# Shaping a nanobody against ElaA

The target is the ElaA protein of Enterobacterales, or possibly one domain of it.

Target sequence: MFILPSGHLPHTATRMAFGVNPCMGRQRTEQLLSHYLRLKTIIRLNGIRNHDITDAHIDFYARCIILLLLTDRHMTPINWQTAALHDLSPQTLYRLLALRSAVFVVEQTCCYLDPDGADLTALHVWAEQDGEIMACCRILPPENSTAPAAIGRVVINPQFRGQKLGYPLMATAVQAVYRHFGTRRIVISAQAHLTAFYEKCGFTVCSDVYDEDGIPHCDMFRPAAD

The binder is a nanobody of 118 residues, with three binding loops called CDR1, CDR2 and CDR3.

Starting sequence: QVQLVQSGGGLVQAGGSLRLSCAASVRISSLRLMGWYRQAPGKQRELVADIYQTGTTYYADSGKGRFTISRDNAKNTVYLQMNRLKPEDTAVYYCHAQKPIYGRSGAWGQGTQVTVSS

Here is the predicted structure of the unmutated complex.
Amino acid sequence: MFILPSGHLPHTATRMAFGVNPCMGRQRTEQLLSHYLRLKTIIRLNGIRNHDITDAHIDFYARCIILLLLTDRHMTPINWQTAALHDLSPQTLYRLLALRSAVFVVEQTCCYLDPDGADLTALHVWAEQDGEIMACCRILPPENSTAPAAIGRVVINPQFRGQKLGYPLMATAVQAVYRHFGTRRIVISAQAHLTAFYEKCGFTVCSDVYDEDGIPHCDMFRPAAD
Amino acid sequence: QVQLVQSGGGLVQAGGSLRLSCAASVRISSLRLMGWYRQAPGKQRELVADIYQTGTTYYADSGKGRFTISRDNAKNTVYLQMNRLKPEDTAVYYCHAQKPIYGRSGAWGQGTQVTVSS
């Protein structure tokens, strides 16, 4: 497998032919042009050891692959949101609950009443892009000025898995706790197989493993941080 | 139903020390959260310290650096060691225990008076 040196840039017309919008950042545009050049070289060298494929075919395949990459990375920014229940539109609330049901009830087959009443007083945290909810969780408020807050219902939309969205979701939720309630400790009840993930988010195991509806769990807490 | 029986309060001079004890009717190793609260006259009950099942602790600012919460699973008891006591520490102290680590839905001890004279 060969890699073309990345210093060669195509003509302006080729840059416009990819449908690259002038409003895209300069660094992203240069990255796409670099990938276009690399893909043309890779297609020419790896898949084309016969004489029937022309330069026009190579250019067409490279353009299709770049368009697939652009489509996969639809370029609107991820919009991180936090809101209390009464500030949610009915449509947003419906979508949040639908996502939770799709993951916990349908995919994981957890037969429990997911909307458990705590949503009524919770802060809801979610990420959206192009009208799709990518990830969500909820914050249960502290009971008083010294009590911890809790984070739960952590869900990554299956369509957006593999993008490490859990880390910015948890960071957004922790900052939302601090913004709404002041700096304080945060607790979670985590599925035991996810403890390594939450440890990378600053949580520490603080209970033995226990059974919750047939699934091993443990409690974890995050101390208040500067 | 968890029963909590407290002991160890009383009158002490400022700068002195007291150790509060809280014995549970169930094995404390099965409780995921235990803690101490206090209520001074005319004030709301406030957290003093929590101890989690693994021994991890949390201290409210009022007693941080002076108070130590601990547990002895063999004696089935949780302790609050209070050092360098101040008149402001005068309150009824309550032991608390629960299985969940969120909320305050568990059992309470009967309370013990701590009085710190100047």

The site on ElaA spans strands and loops. It offers nonpolar side chains such as L140, P148, V187 and F221, a loop running through C206, S207 and D208, and the charges of E143, R185 and D219. Numbering is sequential along each chain and follows no antibody scheme.

Every structure and outcome here is a model's prediction, and none comes from an experiment. Each variant carries substitutions in the binder and is compared with the baseline, the best design so far.

## CDR2 and neighbouring CDR1

Problem: The binder's Y52 hydrogen-bonds to target R185 and rests on C206. Binder T54 pairs its backbone with that of target C206 and touches S207. How does Y52V/T54P affect the thermodynamic favourability of binding?

Solution: Predicted favourability falls sharply, and no reliable pose emerges. Valine lacks tyrosine's hydroxyl, while proline constrains the backbone and has no amide hydrogen to donate, so either could be responsible.

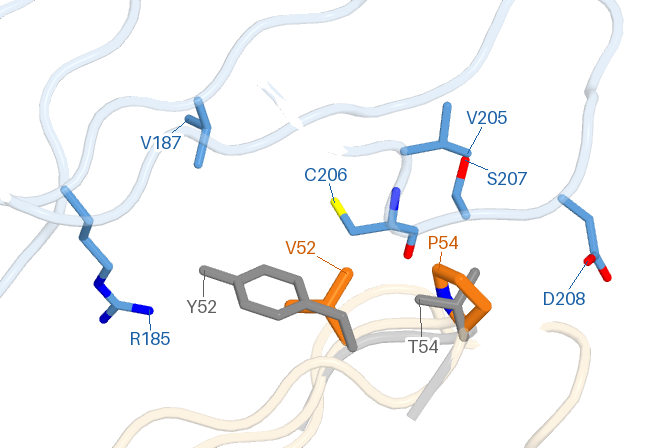
Y52V/T54P is overlaid on the earlier pose near target R185 and C206, with old side chains gray, new ones orange and target residues blue. Throughout, dashed lines are the polar contacts of just the one model drawn; only those that persist from model to model count as bonds in the text.

Problem: Binder Y58 lies against target R185. Is binding better after Y58D, or not?

Solution: It is predicted to be worse, with no dependable pose. An acid beside arginine sounds attractive, but short aspartate probably cannot replace the ring's broad surface.

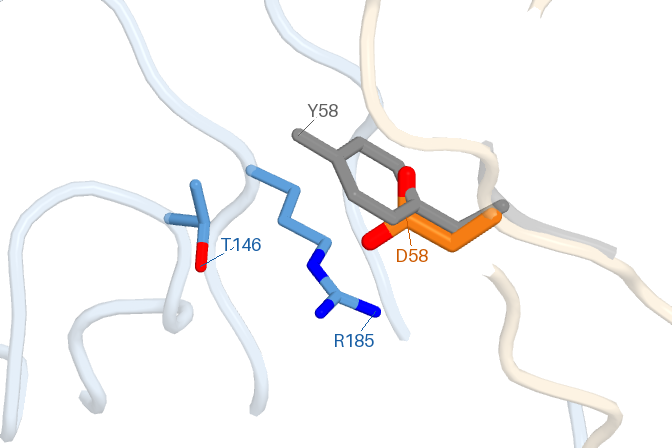
Y58D is overlaid on the earlier pose beside target T146 and R185.

Problem: Binder L33 has no stable contact, while T54 lies along target C206 and S207. Does L33W/T54N compromise recognition of the target?

Solution: No, predicted recognition improves greatly, and both substitutions enter the baseline. W33 reaches target P148 and V187, and N54 keeps threonine's contacts. Binder Y58 gains target F221 and P223, although contacts with target Y210 and T146 disappear. The large indole plausibly covers nonpolar surface that leucine misses, but neither substitution is tested alone.

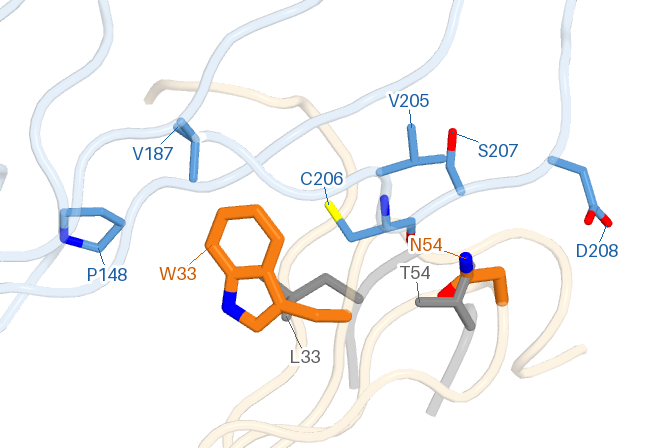
L33W/T54N appears with target P148, V187, C206 and S207.

## CDR3 and the contacts around target F221

Problem: Binder T56 sits against target F221, and binder K99 has no lasting partner. What does T56S/K99D do to the favourability of binding?

Solution: It drops steeply in the prediction. S56 only grazes target C206, and D99 finds no partner. Binder Y58 loses target F221, and binder Y102 loses target L140 and P141. Removing threonine's methyl group may loosen the packing, though the charge reversal could also contribute.

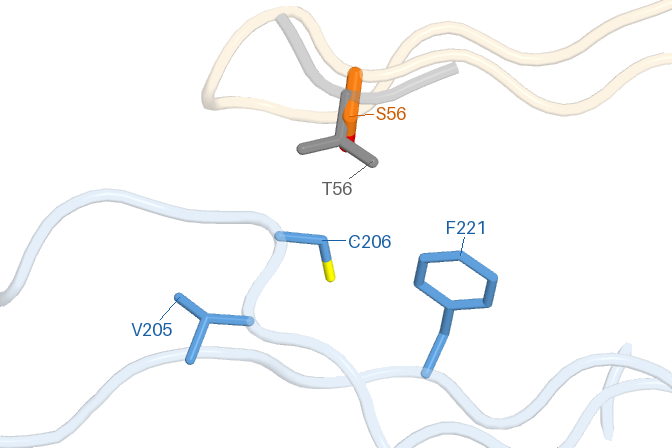
T56S is shown with target V205, C206 and F221.

Problem: Binder P100 makes no consistent contact with ElaA. Is binding better after P100R?

Solution: Better, yes, as modelled, and R100 joins the baseline. It makes no consistent contact either, and binder Y102 loses its hydrogen bond to the backbone of target P141. The contacts do not explain the gain.

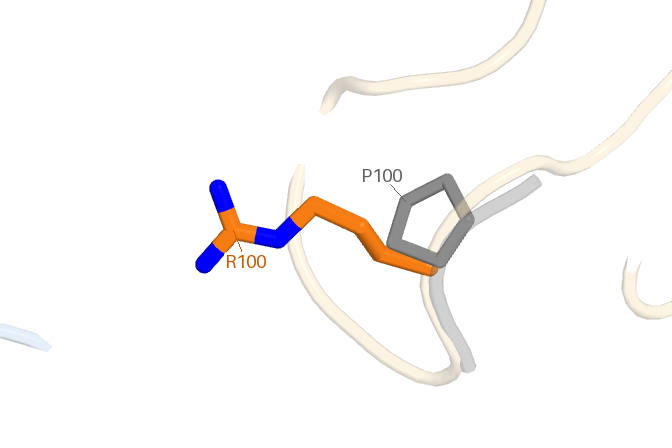
P100R is shown with no target residue near enough to draw.

Problem: Binder I101 nestles against target V187, I188 and D219, while binder G106 has no regular contact. Does I101R/G106Y compromise recognition?

Solution: Yes, predicted recognition suffers. R101 forms a salt bridge with target E212 and Y106 meets target E143, but isoleucine's packing is gone, as is the backbone bond between binder Q53 and target C206. The new contacts apparently fail to repay those losses.

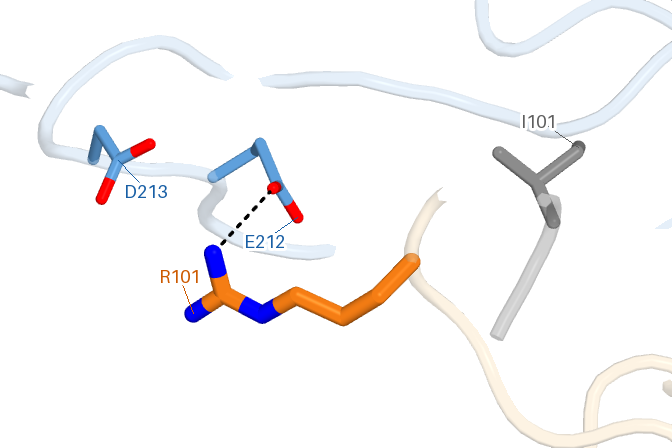
I101R appears near target E212 and D213, with the old binder overlaid on the new pose.

## The tyrosines beside target R185

Problem: Binder Y58 now spans target R185, F221 and P223. How does the favourability of binding respond to Y58K?

Solution: Computed favourability goes far down. K58 retains only target P223, while binder W33 loses target V187 and binder T56 loses target F221. The ring seems to support its neighbours' packing, and a positive charge probably sits poorly near the target's arginine.

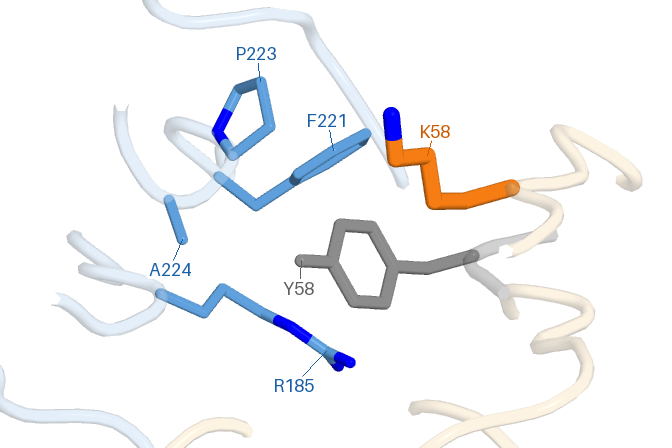
Y58K is shown among target R185, F221, P223 and A224.

Problem: Binder Y52 hydrogen-bonds to target R185 and touches C206 and F221. Binder R104 leans on target E143. Is binding better after Y52K/R104K, or not?

Solution: It is predicted to be much worse. Both lysines keep the old packing partners, but K52 puts a like charge beside target R185 in place of a hydrogen bond. Binder T56 and Y58 also lose target F221. Repulsion is a likely cause, although the two substitutions are not separated.

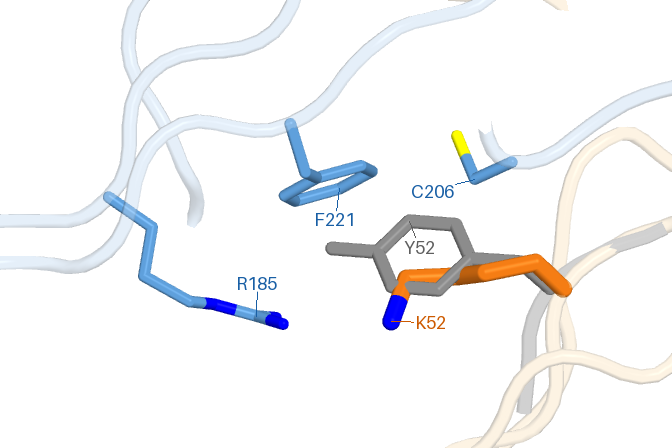
Y52K is shown with target R185, C206 and F221.

## CDR3 near target E143

Problem: Neither K99 nor G106 of the binder holds a steady contact. Does K99D/G106Y compromise recognition?

Solution: No, modelled recognition is essentially unaffected, and the baseline stays. Neither new residue engages ElaA steadily. This points to T56S and I101R as the costly members of the earlier pairs, without proving it.

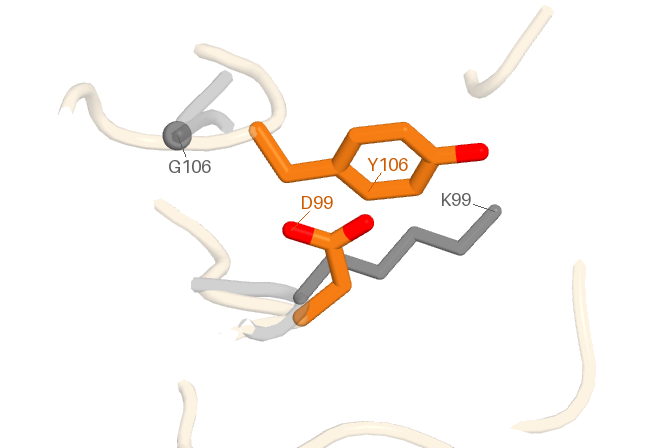
K99D/G106Y is shown with no target residue within drawing range.

Problem: Binder R104 rests against target E143. How is the favourability of binding affected by R104Y?

Solution: It hardly moves in the prediction, so R104 remains. Y104 merely brushes target E143, which suggests that neither close packing nor a positive charge matters much here.

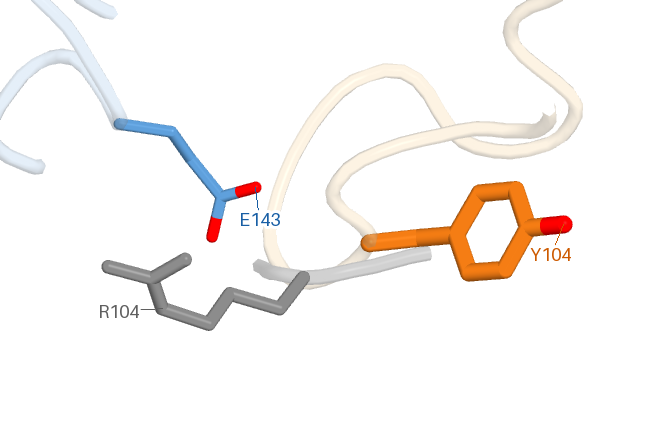
R104Y appears beside target E143.

## Around target D219 and along the binding loops

Problem: Binder R32 forms a salt bridge with target D219. Binder N54 bonds backbone to backbone with target C206 and touches S207. Does R32H/N54Y make binding better, or not?

Solution: Predicted binding is far worse, and the pose is uncertain. Histidine is shorter than arginine and mostly neutral, so it probably cannot sustain the bridge. Tyrosine might also crowd the target loop.

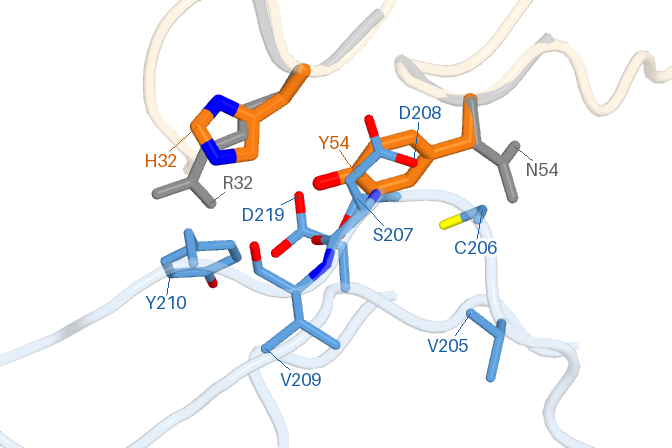
R32H/N54Y is overlaid on the earlier pose near target C206, S207, Y210 and D219.

Problem: Binder Q98 only skims target E143. Does Q98V compromise recognition?

Solution: No, computed recognition is about the same, and Q98 is kept. V98 has no stable contact. Binder L47 and Y102 gain hydrogen bonds to target T146 and I151 respectively, while binder I101 loses target I188. Extra hydrogen bonds need not add up to a better design.

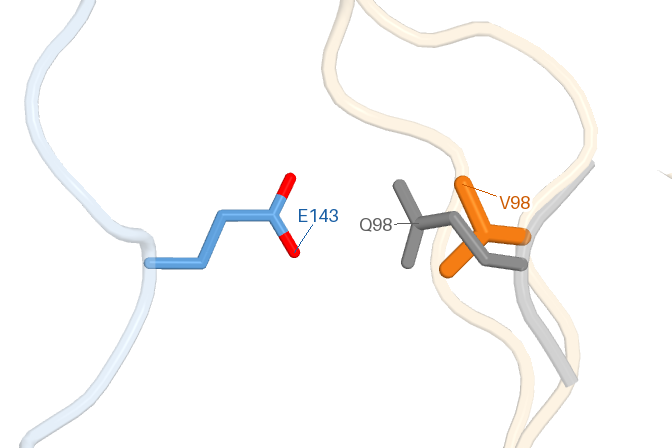
Q98V is shown with target E143.

Problem: Binder I101 fits against target V187, I188 and D219. What happens to the favourability of binding with I101Y?

Solution: It is predicted to fall a long way. Y101 keeps target V187 but trades I188 and D219 for A150 and S189. This patch seems to suit a compact aliphatic side chain better than a long aromatic one.

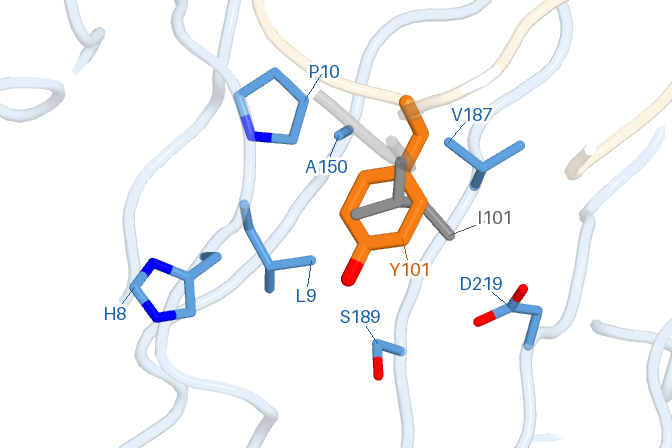
I101Y is shown among target A150, V187, S189 and D219.

Problem: Binder N54 adjoins target C206 and S207, and binder I101 covers the patch at target V187. Is binding better after N54Y/I101L?

Solution: No, it is expected to be much worse, and no trustworthy pose is found. Both variants containing N54Y end this way, which casts suspicion on the tyrosine. Yet leucine branches differently from isoleucine and may share the blame.

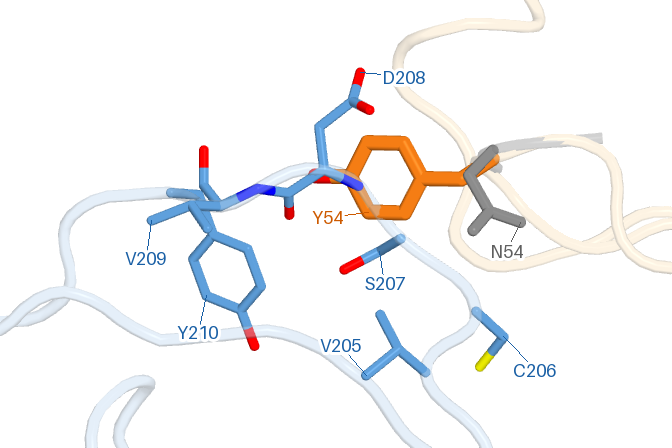
N54Y is overlaid on the earlier pose along target V205 to Y210.

## CDR1 and CDR2 facing the target's charges

Problem: Binder W33 covers target P148 and V187, and binder Y58 meets target R185, F221 and P223. Does W33E/Y58G compromise recognition?

Solution: Yes, severely, according to the prediction. E33 forms a salt bridge with target R185, but G58 has no lasting contact. The pose shifts, and binder Q53 loses contacts with target S207 and the D208 backbone. A new charge pair seems a poor exchange for the two aromatic surfaces.

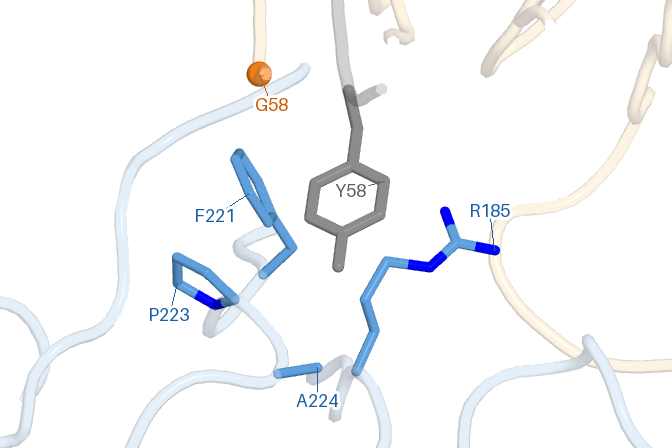
Y58G appears with target R185, F221, P223 and A224.

Problem: Binder R32 both touches target D219 and pairs with its charge. How does R32W affect thermodynamic favourability?

Solution: Modelled favourability drops greatly, leaving no reliable pose. This substitution stands alone, so position 32 itself matters. The likely reason is that bulky, neutral tryptophan cannot supply the salt bridge.

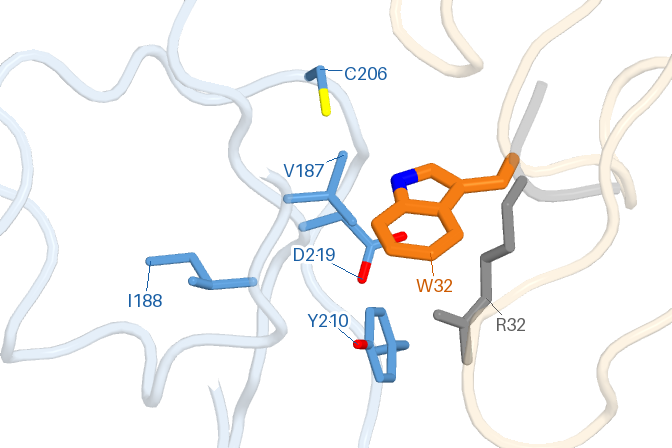
R32W is overlaid on the earlier pose near target V187, Y210 and D219.

Problem: Binder D50 makes a salt bridge with target R185. Is binding better after D50T, or not?

Solution: It is predicted to be worse. T50 hydrogen-bonds to target R185, and binder Y37 and L47 also reach that arginine. These neutral contacts apparently fall short of an opposite charge.

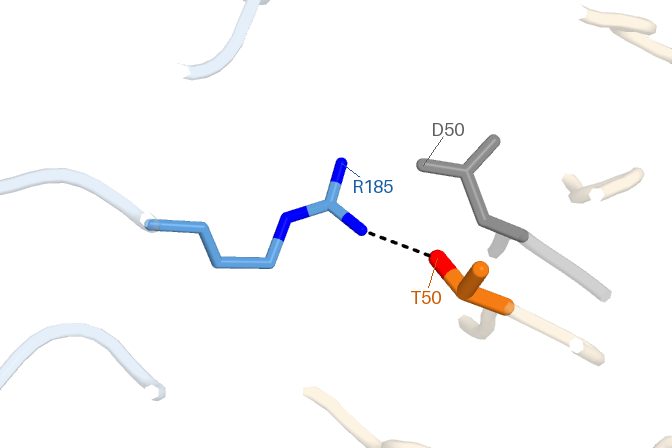
D50T is shown beside target R185.

## The whole interface

The best design overall carries L33W/T54N/P100R. It is predicted to bind far better than the starting nanobody, and its interface is modelled with confidence.

Final sequence: QVQLVQSGGGLVQAGGSLRLSCAASVRISSLRWMGWYRQAPGKQRELVADIYQNGTTYYADSGKGRFTISRDNAKNTVYLQMNRLKPEDTAVYYCHAQKRIYGRSGAWGQGTQVTVSS

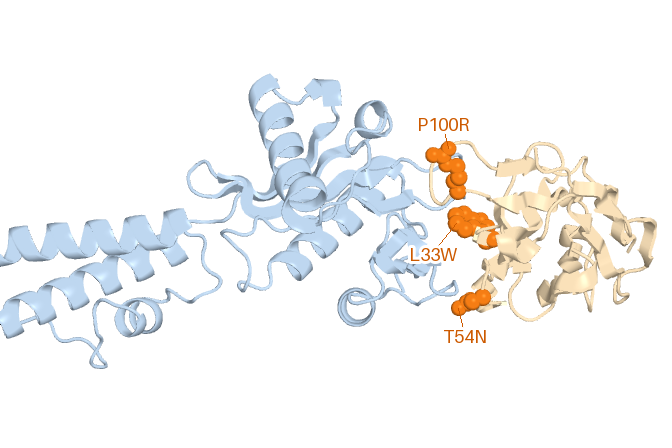
The final complex shows the target in pale blue and the binder in pale orange, with the side chains of L33W/T54N/P100R as orange spheres.

What does ElaA want from a binder? The predictions favour matched charges, with binder R32 opposite target D219 and binder D50 opposite target R185. They also favour aromatic cover: W33 on target P148 and V187, and Y52 and Y58 around target R185 and F221. Isoleucine is the best residue tried at binder position 101, and threonine appears useful at 56.

In the favoured design, binder Q53 and N54 hold target C206 through backbone hydrogen bonds. Arginine is preferred to proline at binder position 100 for reasons the contacts leave open, while positions 98, 99, 104 and 106 appear more tolerant.

The predictions argue against neutralising either salt bridge, removing the aromatic rings or placing lysine near target R185. They also disfavour tyrosine at binder position 101 and, less certainly, arginine there or a bulky ring at 54.